ScpB is a subunit of the bacterial SMC-Scp complex, which helps organize and segregate chromosomes. The site considered here is mostly helical, with some adjoining loops, and mixes hydrophobic side chains with lysines and acidic residues.

The target sequence, which may be a single domain of the protein: MNLESQIESILFFKGEPVSVKQLATFLEKSEEEVETSIVSLKESLQKRGICLIKNDNKVMLGTSPENHDLIEKLKKDELSKDIGKAGLETLSIVLYRGPVRKSEIDYIRGVNSGSILRNLMIRGLIERKSDEKDQRSFLYVPTFDLLSFLGISELNELPEYEKVKTELEKAVEDEAQEKTIDEEISPEENN

The starting design, a 63-residue minibinder: HSKKQLLAILRIKLYAAVLENYLLGGTREELLKEAREIVERLVKENPQVTYEEAMEIYRRFFQ

Every structure and outcome described here comes from computation, not from measurement. The binder meets ScpB mainly through its first helix. Each mutant is compared with the baseline, the best design up to that point, which at first is the starting design.

The Q5->M mutant is about as likely to bind as the baseline, by the model. Early in the binder's first helix, Q5 hydrogen-bonds to the backbone of target Y107. Methionine gives up that bond and rests against target Y107, A171 and V172. The nonpolar contact may simply offset the polar one lost, and Q5 stays.

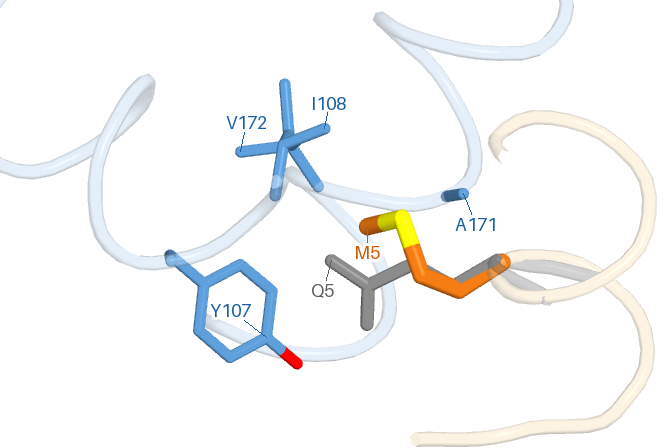
Q5->M near target Y107, I108, A171 and V172, with the old binder laid onto the new pose, the old side chain in gray, the new one in orange and target residues in blue. The close-ups each come from a single predicted structure, whose polar contacts are dashed; a bond that most other predictions lack is treated as absent in the text.

With L19->V, the model rates binding as less likely. Binder L19, farther along the same helix, lies against target L88. The valine mutant cannot be placed reliably, so there are no new contacts to interpret. Valine is shorter and branches next to the backbone, which could cost both reach and helix stability.

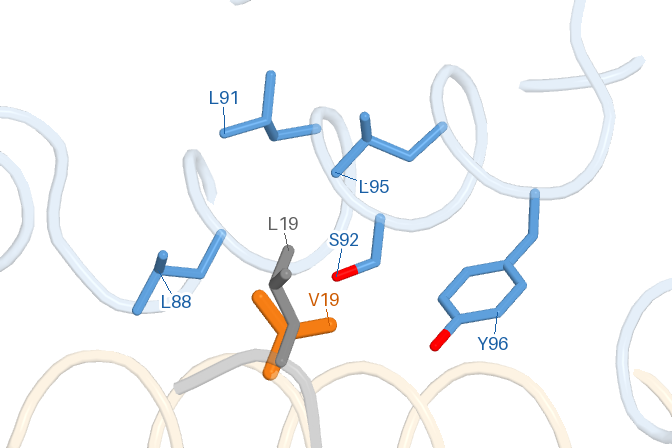
L19->V with target L88, L91, S92, L95 and Y96.

L19->Y makes the design far less likely to bind, by the model. An aromatic ring tipped with a hydroxyl replaces the leucine that meets target L88, and the geometry of the complex becomes uncertain. One possible cost is burying that hydroxyl among the target's leucines without a hydrogen-bond partner.

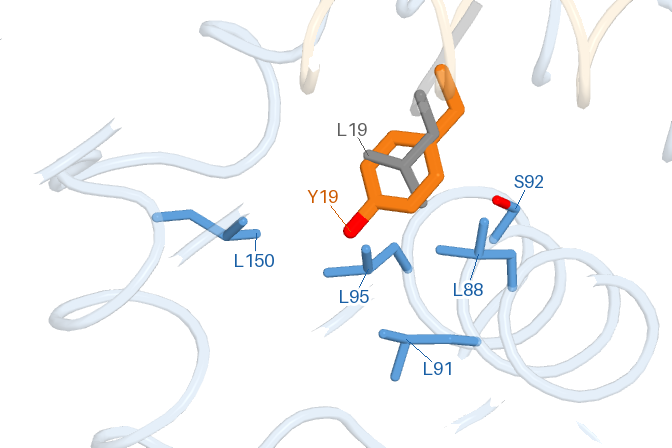
L19->Y with target L88, L91, S92, L95 and L150.

For L19->N, predicted binding is also far less likely. Again no dependable arrangement emerges to show what becomes of the contact with target L88. Asparagine is close to leucine in shape but ends in a polar amide, which suggests that this part of the site disfavors polar groups. The baseline still carries L19.

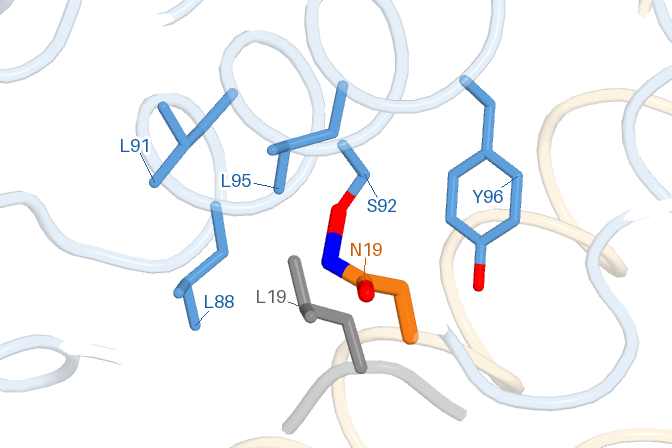
L19->N with target L88, L91, S92, L95 and Y96.

The L19->F mutant is more likely to bind, by the model, and becomes the baseline. Phenylalanine keeps the contact with target L88 and extends to L91, L95, L150 and L158. Its ring appears to fill a hydrophobic pocket that leucine only partly occupies. Tyrosine differs from it only by a hydroxyl, so the series points to a need for both bulk and a nonpolar tip.

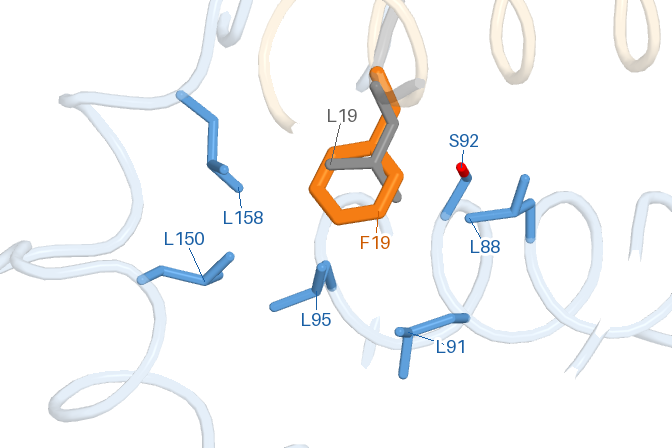
L19->F among target L88, L91, S92, L95, L150 and L158.

Adding L23->F leaves the design far less likely to bind in the prediction. Binder L23, a turn beyond F19, leans on target K76, while phenylalanine also reaches target L88, F149 and L150. Elsewhere, binder E20 loses its hydrogen bond to target S80, and binder K4 its salt bridge to target E178. The ring may shift how the whole helix sits, so that local contact is bought at a wider cost. L23 is retained.

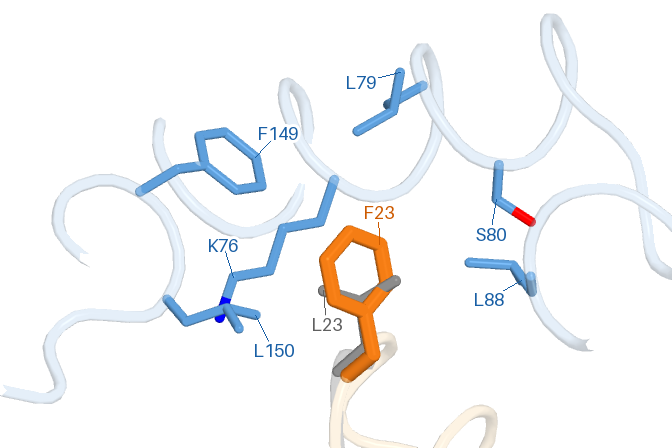
L23->F with target K76, L79, S80, L88, F149 and L150.

I12->G yields a mutant that the model finds more likely to bind. In the middle of the first helix, isoleucine presses against target I93 and I108, whereas glycine only grazes target E89 and I108. New hydrogen bonds join binder S2 to target E178 and binder K4 to target Q177, although K4 loses its salt bridge. Glycine usually destabilizes a helix, but removing the side chain may let this one settle more comfortably on ScpB. G12 joins F19 in the baseline.

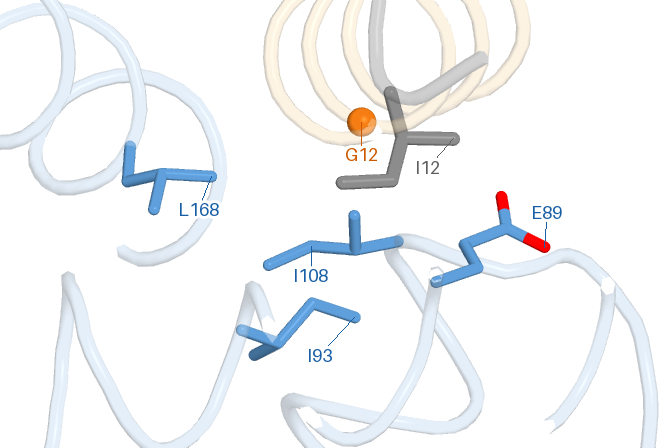
I12->G with target E89, I93, I108 and L168.

After E20->L, binding is less likely by the model's estimate. Binder E20 lies along target K85 and L88 and forms a salt bridge with the lysine. Leucine preserves only the L88 contact. The charge pair probably matters more here than added hydrophobicity, and the glutamate is kept.

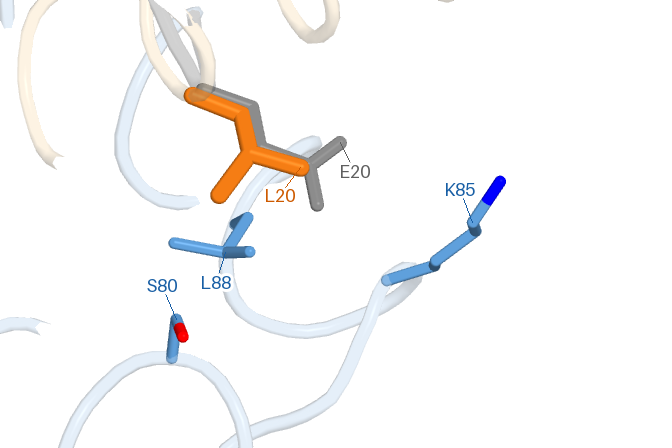
E20->L with target S80, K85 and L88.

The model judges A16->Y far less likely to bind. Binder A16 sets its methyl group against target E89, and tyrosine spreads across target K85, L88 and E89. Meanwhile binder F19 loses touch with target L91, and the salt bridge from binder E34 to target K85 disappears. A large ring at this close approach seems to disturb its neighbors, and A16 remains.

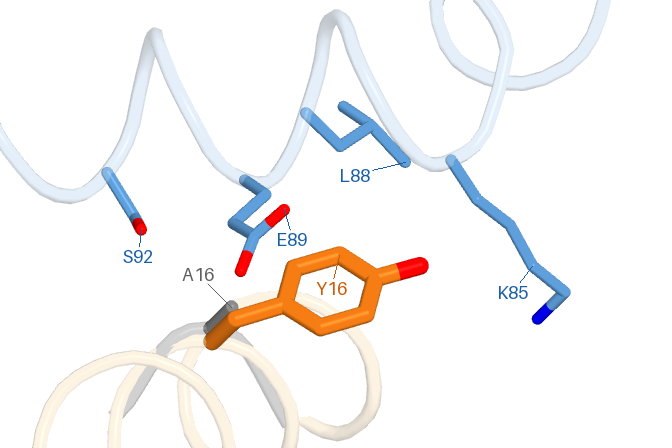
A16->Y with target K85, L88, E89 and S92.

Y15->A makes binding more likely, according to the model. The binder's tyrosine contacts target V164 and L168, while alanine reaches only L168. Around it, binder V18 now meets target V164, binder Y22 meets target L158, and R28 in the binder's second helix forms a salt bridge with target E160. Removing the ring plausibly lets these neighbors engage. A15 is carried forward with G12 and F19.

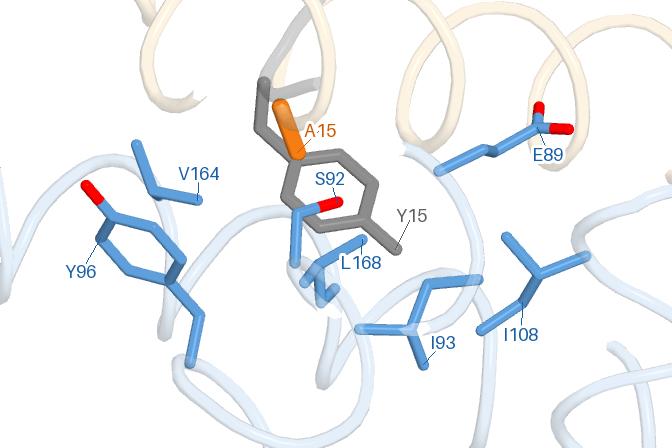
Y15->A with target E89, S92, I93, Y96, I108, V164 and L168.

With A15->L, the predicted likelihood of binding is essentially unchanged. Leucine adds target S92, I93, Y96 and V164 to the L168 contact, but binder V18 loses its own contact with V164. The position evidently has room for more than a methyl group, so tyrosine's drawback may lie in its rigid ring or its hydroxyl. The baseline keeps alanine.

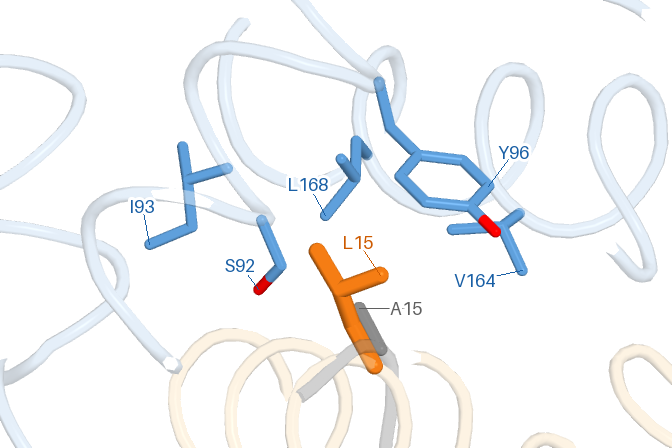
A15->L with target S92, I93, Y96, V164 and L168.

Q5->L leaves the design about as likely to bind, by the model. In this baseline, binder Q5 both rests on target Y107 and hydrogen-bonds with it. Leucine retains only the packing, and the nearby bond from binder S2 to target E178 is also lost. These hydrogen bonds appear to bring little net benefit, perhaps because water competes for them. The edit is not adopted.

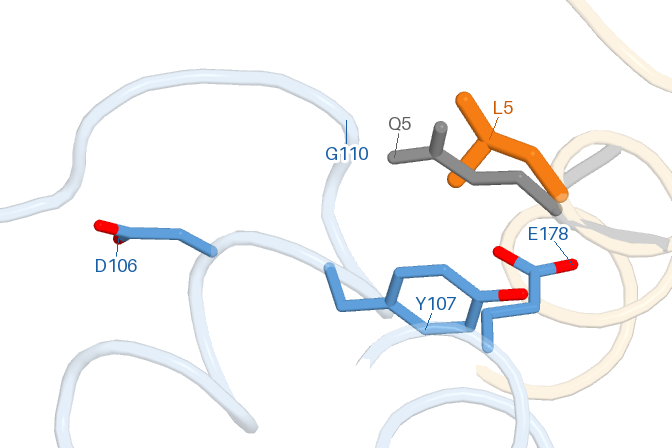
Q5->L with target D106, Y107, G110 and E178.

The Q5->W mutant likewise comes out level with the baseline in the prediction. Tryptophan lies against target Y107 and hydrogen-bonds to its backbone, much as glutamine does, while binder H1 loses contact with target G110. Tolerance of such different side chains suggests a roomy edge of the interface. Q5 stays in place.

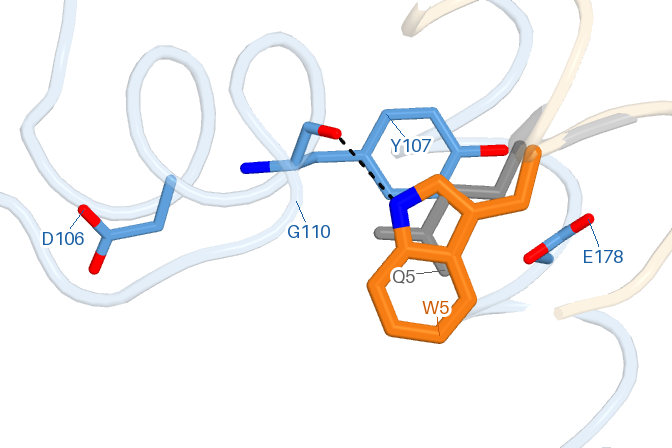
Q5->W with target D106, Y107, G110 and E178.

I57->V, in the binder's third helix, makes modelled binding neither more nor less likely to any clear degree. Both side chains merely brush target E167. Trimming a carbon from so peripheral a residue presumably changes little that ScpB encounters, and I57 is kept.

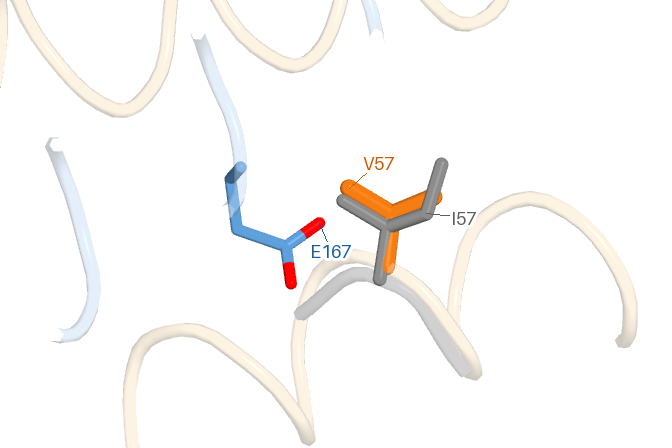
I57->V beside target E167.

For K13->T, back in the first helix, the model sees about the same chance of binding. Binder K13 forms a salt bridge with target E89 in the starting design, but in the present baseline it hardly reaches that residue, and neither does threonine. There seems to be little left to lose, and the baseline stands.

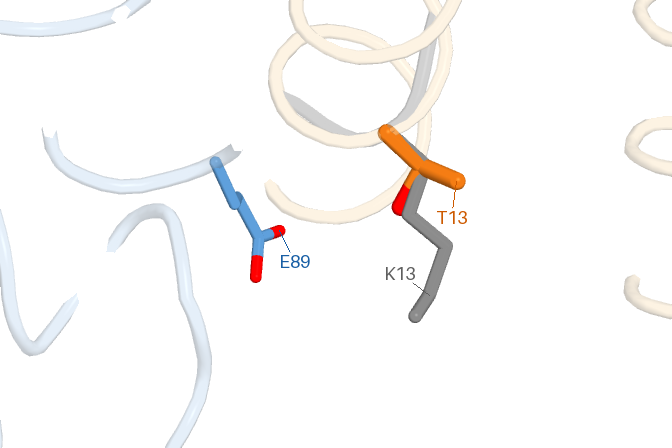
K13->T beside target E89.

The R11->E mutant is roughly as likely to bind as the baseline, by the model. Binder R11 lies against target E167 and K170 and forms a salt bridge with E167. Glutamate still touches E167 but brings a like charge next to it. Binder R60, in the third helix, now pairs with E167, which may compensate for the reversal. The edit is not carried forward.

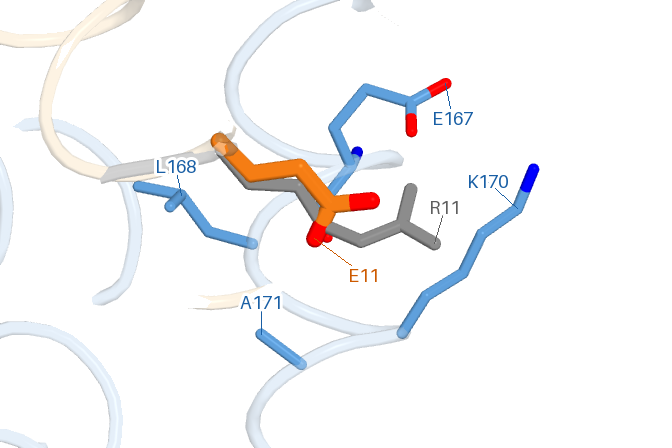
R11->E with target E167, L168, K170 and A171.

The best design of the series is I12->G + Y15->A + L19->F. By the model, it is far more likely to bind than the starting design, and its interface is predicted with confidence.

Its sequence: HSKKQLLAILRGKLAAAVFENYLLGGTREELLKEAREIVERLVKENPQVTYEEAMEIYRRFFQ

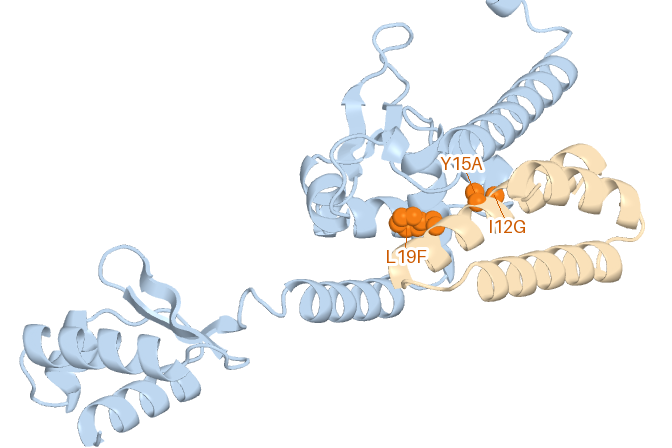
The whole final complex, with the target in pale blue, the binder in pale orange and the side chains that differ from the start as orange spheres.

Against this face of ScpB, the predictions favor a helix with a nonpolar aromatic anchor and small residues on the turns before it. The anchor is binder F19, set among target L88, L91, L95 and L150. Leucine serves less well there, valine worse, and tyrosine and asparagine far worse. On the binder, glycine is preferred to isoleucine at position 12 and alanine to tyrosine at 15 and 16, though 15 also accepts leucine. Position 20 favors a glutamate that can pair with target K85, and position 23 favors leucine over phenylalanine.

Binder positions 5, 11, 13 and 57 tolerate the edits tried, without predicted gain. The things to avoid are a polar group at the anchor, loss of the neighboring salt bridge, and aromatic bulk at binder positions 15, 16 and 23, where a side chain can touch more of the target and still make predicted binding less likely.